# Antibody Fv design against a nucleoside diphosphate kinase regulator

The target is the nucleoside diphosphate kinase regulator from the Parcubacteria group.

Target sequence: MNTIYITKNDYEKLMSLINEKSSYDEHDKNLLAELGRATIVASQEIPNDVITMNSLVIFSDTQSGNQLEYWLVFPEDADITQKKISIFSPIGCALLGYKIGDLIEVDIPGGKKKLKVEKILHQPEAEGNYE

Starting Fv, numbered sequentially along each chain: VH: EVKLVESGGGLVKPGGSLKLSCAASGFTFSFSMMSWVRQTPEKRLEWVVSIIAKAYIFYLDSVKGRFTVSRDNARNILYLQMTSLRSEDTAMYFCARLGPYVPTEGEPFGVWGAGTSVTVSS VL: DVLMTQTPLSLPVSLGDQASISCRSSQTVSSNNRNSYLDWFLQKPGQSPKLLIYKASNRNSGVPDRFSGSGSGTDFTLKISRVEAEDLGVYYCFQYNFETSTFGGGTKLEIK

Predicted structure:
Amino acid sequence: MNTIYITKNDYEKLMSLINEKSSYDEHDKNLLAELGRATIVASQEIPNDVITMNSLVIFSDTQSGNQLEYWLVFPEDADITQKKISIFSPIGCALLGYKIGDLIEVDIPGGKKKLKVEKILHQPEAEGNYE
Amino acid sequence: EVKLVESGGGLVKPGGSLKLSCAASGFTFSFSMMSWVRQTPEKRLEWVVSIIAKAYIFYLDSVKGRFTVSRDNARNILYLQMTSLRSEDTAMYFCARLGPYVPTEGEPFGVWGAGTSVTVSS
Amino acid sequence: DVLMTQTPLSLPVSLGDQASISCRSSQTVSSNNRNSYLDWFLQKPGQSPKLLIYKASNRNSGVPDRFSGSGSGTDFTLKISRVEAEDLGVYYCFQYNFETSTFGGGTKLEIK
Repeated sequence: MNTIYITKNDYEKLMSLINEKSSYDEHDKNLLAELGRATIVASQEIPNDVITMNSLVIFSDTQSGNQLEYWLVFPEDADITQKKISIFSPIGCALLGYKIGDLIEVDIPGGKKKLKVEKILHQPEAEGNYE
Repeated sequence: EVKLVESGGGLVKPGGSLKLSCAASGFTFSFSMMSWVRQTPEKRLEWVVSIIAKAYIFYLDSVKGRFTVSRDNARNILYLQMTSLRSEDTAMYFCARLGPYVPTEGEPFGVWGAGTSVTVSS
Repeated sequence: DVLMTQTPLSLPVSLGDQASISCRSSQTVSSNNRNSYLDWFLQKPGQSPKLLIYKASNRNSGVPDRFSGSGSGTDFTLKISRVEAEDLGVYYCFQYNFETSTFGGGTKLEIK
């Protein structure tokens, strides 16, 4: 299982949200394990090919080749009709901190999926947004 | 500066209980993975438990069911409640901040307290 | 469980010698971008362990450049290019994973 790079700002916001949860499901536990061993960097130093919070990401199902495009967002901003998935969704929690070209395994209803990170169309930090 | 100060150690009979405390300062405690590590009289180091959030916890198998870690983020205190103590639990118990890693600027990690001694003996 | 085996258990040296300490894992150590989650600590007598090397090869702040770490997968090495008196003590490797974390048994660096 790979470990991740995360901005300090994203780490602190995520830990604040997680500390307020009353229970943790399997996806939460996997995210927490990743965060506990993450490499934390300043927002100005995160590589442009790493998925951060509020990034727009294209990834593909490695078996079908079908591509999906989603914004990775905090729960208060989630809106599937605008292709904004929560960090606490099964796919969302598997994406954070991975790089273009990485292969990711996700447990979803109906089984396991293998996803490949194809592109990051927007990364806030690459555009100078360090909030 | 990061400080970790353990307390609550002592002499206890087999089957007894102790509660250890670790007062933390100099870093953002509520965002940190905190750990208890023990050093046996033979000088072996043994990781005991880590806690990442209020209730996301990993234990050494031999202490599961007997030890309970908890944290008070408002007071910056890490606890270890030990029950059903055995002679093999005799060790110096350290509080430690072992992650997350910060390769550029940030709060120090890999920091240990001075430890508190636990002796389990008849 | 992941077993960490350090060799040698005792390493007698003269000051100024090069020293090399090995750490072998029973399973592949977790990694990110080829940086293994394997740390090295030094414990001097009467003191708590101090972090020397994190993620196999990164020196902690204030650690002299005569210390270097290397390795990946299951085999890791700590080298000291020129041993000084302040380097004497017991060296421990330490690995992280999801479920457990494991220390090696220690290597005592001591004067011949």

All structures and outcomes here are computed predictions, not measurements.

## CDR-H3 and the target strand around Ile40

The first candidate is VH Pro103Arg + VL Ser31Asp; predicted binding is enhanced. VH Pro103 rests against target Thr39, whereas the arginine lies against target Val41 and forms a backbone-to-backbone hydrogen bond with target Ile40. Proline lacks a backbone NH, so replacing it plausibly improves pairing with this strand. VL Ser31 grazes the target's N-terminus, and the aspartate has no stable contact at this stage. Neither replacement is tested alone, and both enter the baseline.

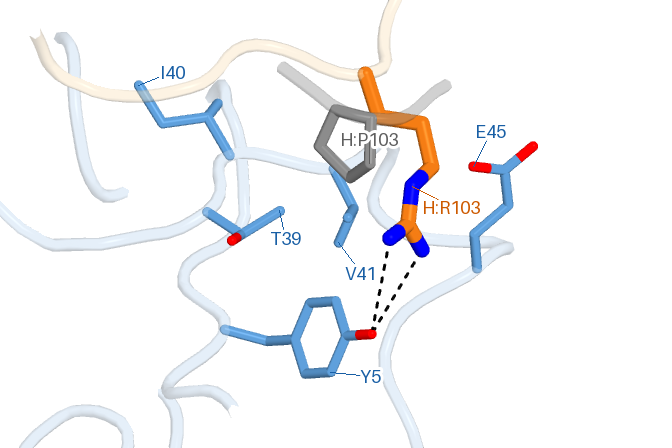
VH Pro103Arg, with the old side chain in gray, the new one in orange, and target Thr39, Ile40 and Val41 in blue. These views use one predicted model apiece and draw its polar contacts as dashes; the text counts only contacts that most of the models share.

According to the model, VH Glu107Arg likely has no effect on binding. The glutamate only brushes target Lys8, and the arginine finds no lasting partner, so reversing the charge seems to disturb little. The baseline keeps glutamate.

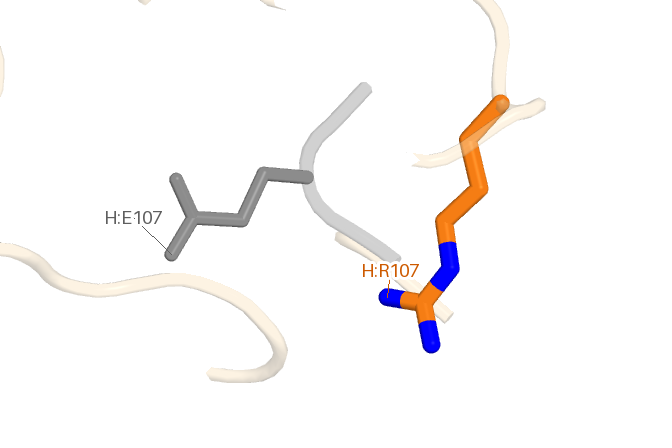
VH Glu107Arg, with the old binder laid onto the new pose and no target residue near enough to draw.

Next to the baseline, the VH Pro100Gly + VL Ser57Thr variant is predicted to bind far worse. VH Pro100 nestles against target Tyr11, Gly36 and Ile40, while glycine merely skims target Gly36 and Ala38. VL position 57 makes no stable contact with either side chain. The likely cause is the glycine, which removes packing surface and may loosen the loop. The pair is dropped.

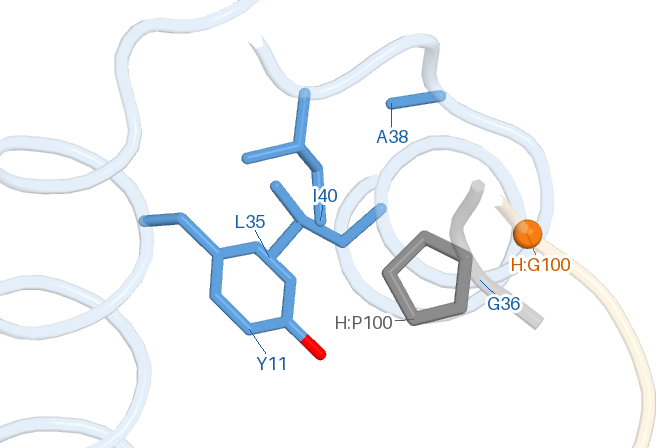
VH Pro100Gly beside target Tyr11, Gly36, Ala38 and Ile40.

Our model estimates that VL Ser57Thr alone does not change binding. Neither serine nor threonine engages the target, which points to VH Pro100Gly as the source of the previous loss. The serine stays.

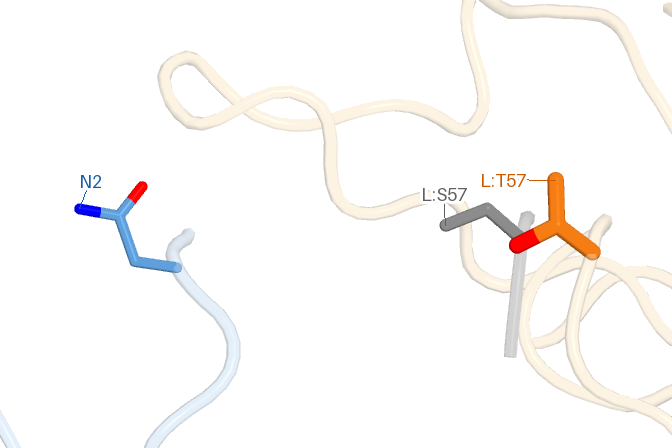
VL Ser57Thr near target Asn2.

## The target's helical face and the adjoining strand

Should VH Ile52Leu be adopted, the target is expected to be held more tightly. Isoleucine touches target Leu32, and leucine keeps that contact while also reaching target Met15. The two side chains are the same size, but leucine branches farther from the backbone, which appears to suit this hydrophobic patch between helices. The replacement joins the baseline.

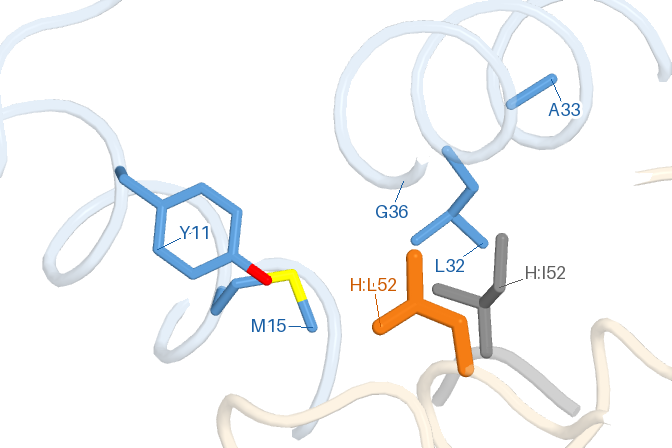
VH Ile52Leu with target Tyr11, Met15 and Leu32.

With VH Ala55Leu + VL Lys55Arg, predicted binding is preserved. Each new residue does its predecessor's job: the leucine leans on target Tyr24, and the arginine hydrogen-bonds to target Thr39. Nearby, the VH Lys54 backbone gains a bond to target Tyr24 while VH Ala53 leaves target Leu32. Neither replacement is kept.

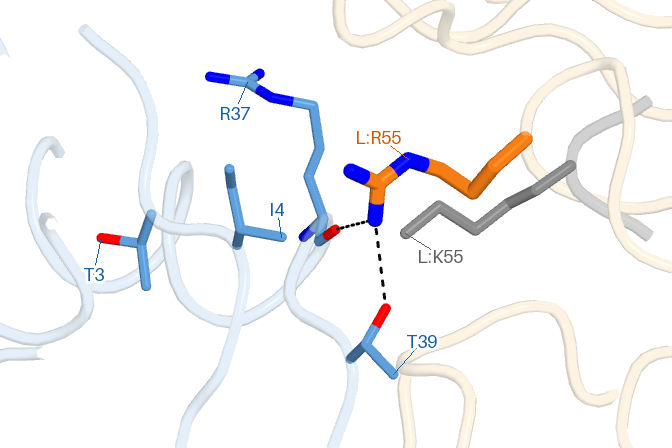
VL Lys55Arg with target Thr3, Arg37 and Thr39.

From what the model says, VL Phe98Pro likely enhances binding. In the baseline the phenylalanine hardly reaches target Arg37, whereas proline sits against both target Gly36 and Arg37. The compact ring may fit this helix surface better, or it may reshape CDR-L3. Contacts also shift elsewhere, with VH Tyr101 meeting target Thr39 and VH Glu107 meeting target Lys8, so the benefit need not be purely local. The proline is carried forward.

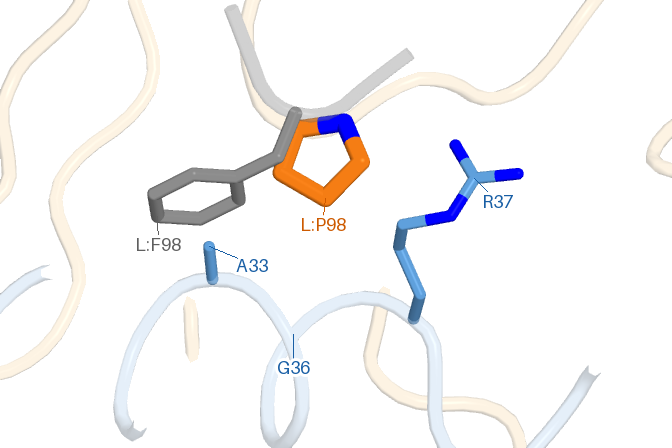
VL Phe98Pro beside target Ala33, Gly36 and Arg37.

Compared with the baseline, the VH Pro100Gln variant binds about equally well in the model. Glutamine trades proline's packing for a hydrogen bond to target Tyr11, and VH Tyr101 loses its backbone bond with target Ala38. Read alongside the glycine candidate, this suggests that the position needs a side chain that engages the target, though not necessarily a ring. Proline remains.

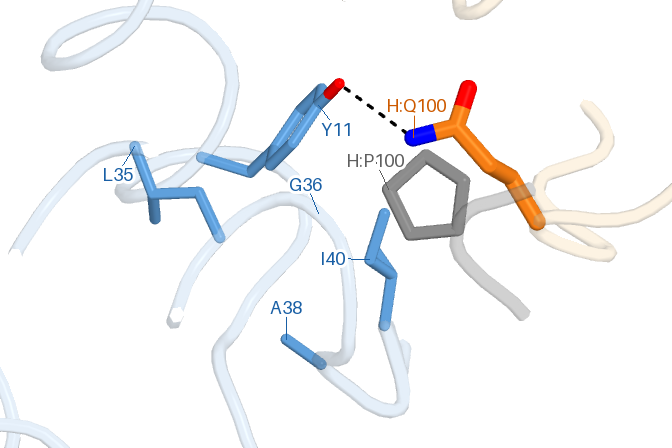
VH Pro100Gln with target Tyr11, Ala38 and Ile40.

Our model estimates that VH Arg103Gln + VL Asp31Ser leaves binding about the same. Glutamine touches target Thr39 instead of Val41 but keeps the backbone bond with target Ile40. VL Asp31, which by now contacts target Asn2 and hydrogen-bonds to Thr3, reverts to a serine that bonds to the same threonine through its backbone. The first candidate's gain may therefore owe more to a free backbone NH at VH position 103 than to either charge. The baseline is unchanged.

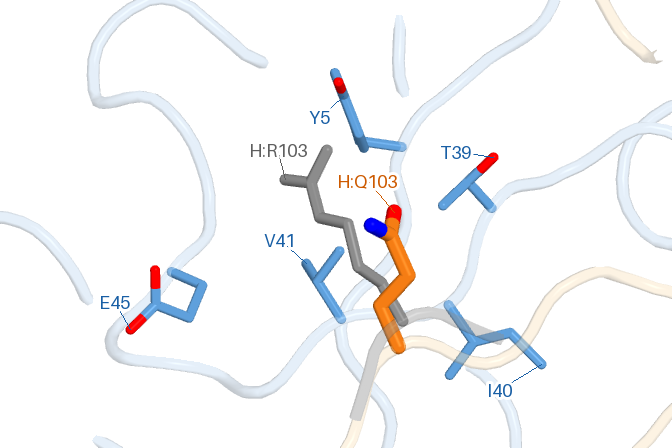
VH Arg103Gln alongside target Thr39, Ile40 and Val41.

If VH Tyr56Phe is adopted, the target is predicted to be held about as tightly. Both rings lie on target Leu32 and Ala33, so the hydroxyl appears dispensable. Tyrosine is retained.

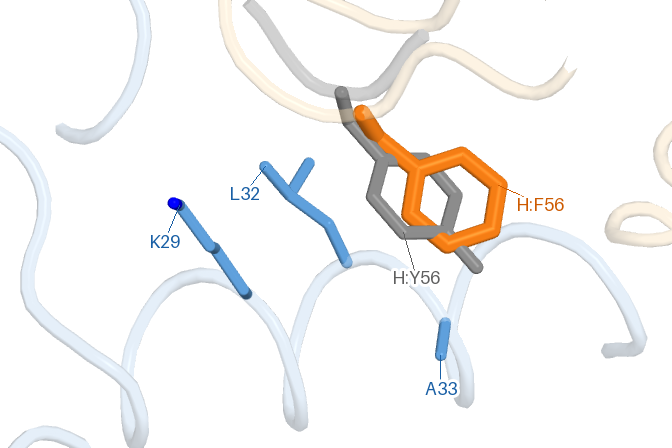
VH Tyr56Phe with target Lys29, Leu32 and Ala33.

The next candidate is VH Leu52Thr + VH Val102Tyr; computed binding is greatly diminished. Threonine gives up target Met15 and scarcely reaches target Leu32, which neighboring VH Ala53 also loses. The tyrosine contacts target Ile40, as valine does. A short, polar residue on the hydrophobic patch is the likelier cause, although a cost from the bulky tyrosine cannot be excluded. Both are discarded.

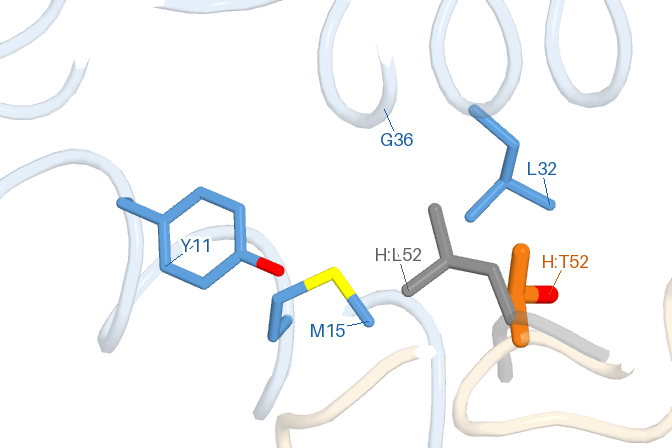
VH Leu52Thr with target Tyr11, Met15 and Leu32.

## Around target Lys8, Tyr24 and Gly36

Going by the model, VH Glu107Tyr likely has no effect on binding. In the current baseline the glutamate forms a salt bridge with target Lys8. Tyrosine still lies against that lysine without the charge pairing, while a salt bridge appears between VL Glu99 and target Arg37. The lost bridge may be minor or may be offset. Glutamate stays.

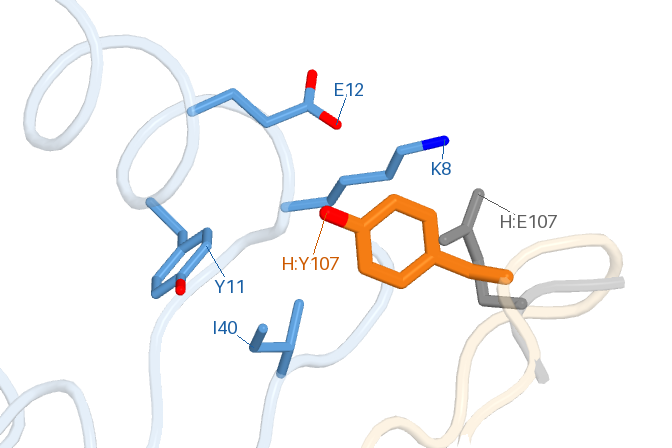
VH Glu107Tyr near target Lys8, Tyr11 and Glu12.

Next to the baseline, the VH Ala53Asp variant is predicted to bind worse. Alanine sits against target Tyr24 and Leu32, and aspartate keeps both contacts while adding a hydrogen bond to that tyrosine. Stripping water from a carboxylate in such nonpolar surroundings probably costs more than the bond returns. The baseline keeps alanine.

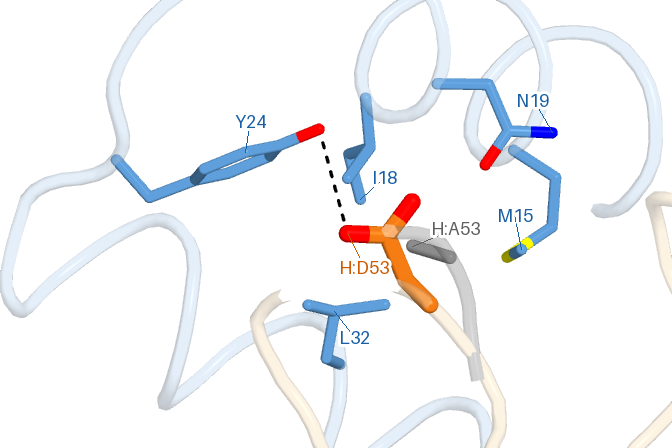
VH Ala53Asp among target Met15, Ile18, Tyr24 and Leu32.

Our model estimates that VH Met33Ile diminishes binding. Isoleucine presses on target Gly36, which methionine only grazes, but VH Ala53 and the VH Lys54 backbone both lose target Tyr24. The branched side chain may shift CDR-H2, though these contacts alone do not settle the cause. Methionine is retained.

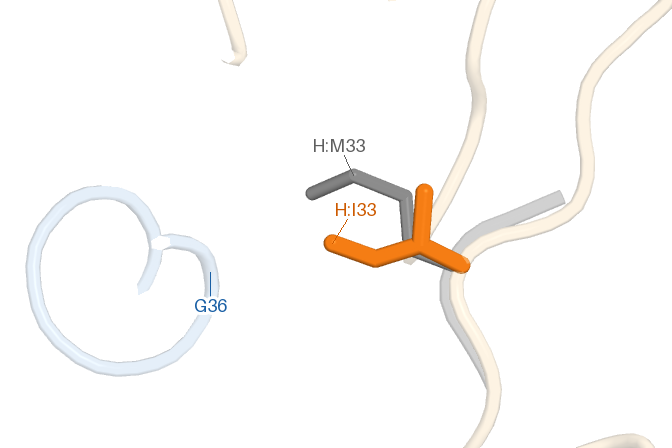
VH Met33Ile next to target Gly36.

## The rim near target Val41 and the N-terminus

Should VH Thr104Val be adopted, the target is expected to be held about equally tightly. Threonine touches target Val41 and Ala42, and the similarly shaped valine touches target Ile40 and Val41. The hydroxyl seems to matter little, and the baseline stands.

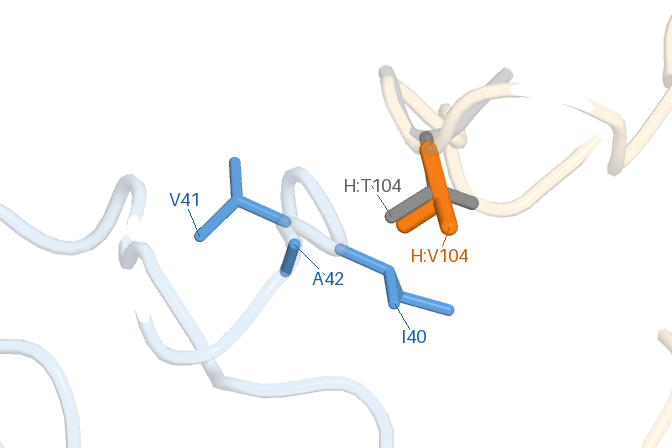
VH Thr104Val with target Ile40, Val41 and Ala42.

With VH Tyr56Leu + VH Thr104Tyr, modelled binding is preserved. Leucine covers target Leu32 and Ala33 as the ring does, and the new tyrosine spreads over target Lys8, Ile40 and Val41. VH Ala53 and Lys54 again lose target Tyr24, this time without a net penalty. Both positions look tolerant, although opposing effects could cancel. Neither replacement is carried forward.

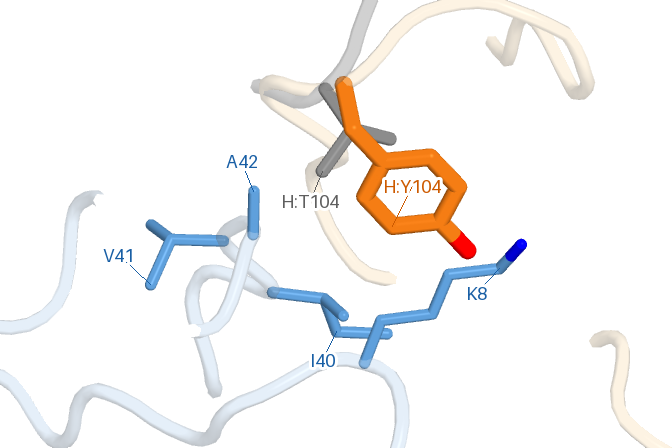
VH Thr104Tyr with target Lys8, Ile40, Val41 and Ala42.

From what the model says, VL Asn32Lys likely makes no difference to binding. Asparagine lightly brushes target Met1 and Asn2, while lysine reaches a salt bridge with target Asp102. Competition from water and the cost of ordering a long side chain may cancel the attraction. Asparagine stays.

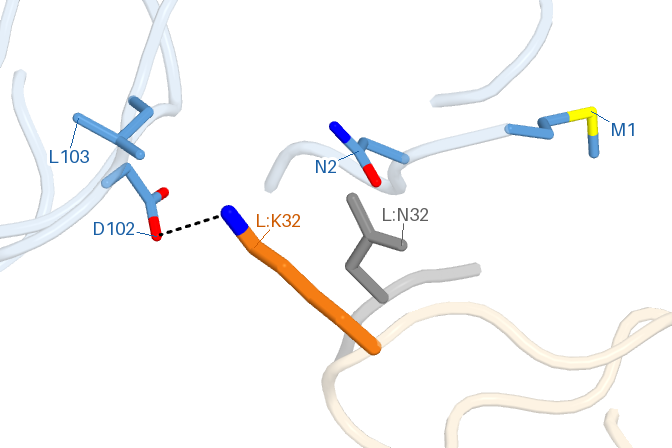
VL Asn32Lys with target Met1, Asn2 and Asp102.

## The interface as a whole

The best design carries VH Ile52Leu + VH Pro103Arg + VL Ser31Asp + VL Phe98Pro and is predicted to bind far better than the starting Fv.

Its sequence: VH: EVKLVESGGGLVKPGGSLKLSCAASGFTFSFSMMSWVRQTPEKRLEWVVSILAKAYIFYLDSVKGRFTVSRDNARNILYLQMTSLRSEDTAMYFCARLGPYVRTEGEPFGVWGAGTSVTVSS VL: DVLMTQTPLSLPVSLGDQASISCRSSQTVSDNNRNSYLDWFLQKPGQSPKLLIYKASNRNSGVPDRFSGSGSGTDFTLKISRVEAEDLGVYYCFQYNPETSTFGGGTKLEIK

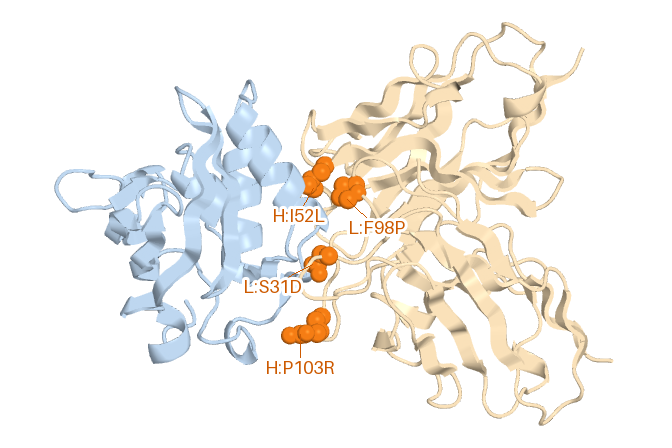
The whole final complex, with the target in pale blue, the binder in pale orange and the side chains that differ from the start as orange spheres.

The predictions favor a CDR-H3 that pairs backbone to backbone with the target, through VH Tyr101 to target Ala38 and Ile40 and through VH position 103 to target Ile40. Arginine or glutamine can supply the latter bond, which the starting proline lacks. VH position 100 appears to need a side chain that reaches target Tyr11, as proline and glutamine do.

On the helical face, they favor well-fitted nonpolar residues: leucine at VH 52 across target Met15 and Leu32, alanine at VH 53, methionine at VH 33, and proline at VL 98 against target Gly36 and Arg37. VH 56 accepts tyrosine, phenylalanine and probably leucine. VH Ser30 and Phe31 also contact the target's helical face, but no candidate tests them.

At the rim, CDR-L1 hydrogen-bonds to target Thr3 and VL Lys55 to target Thr39. The replacements tried at VH 104, VH 107 and VL 32 leave predicted binding about level, even when they add a salt bridge. The predictions argue against glycine at VH 100, aspartate at VH 53, isoleucine at VH 33, and threonine at VH 52 combined with tyrosine at VH 102.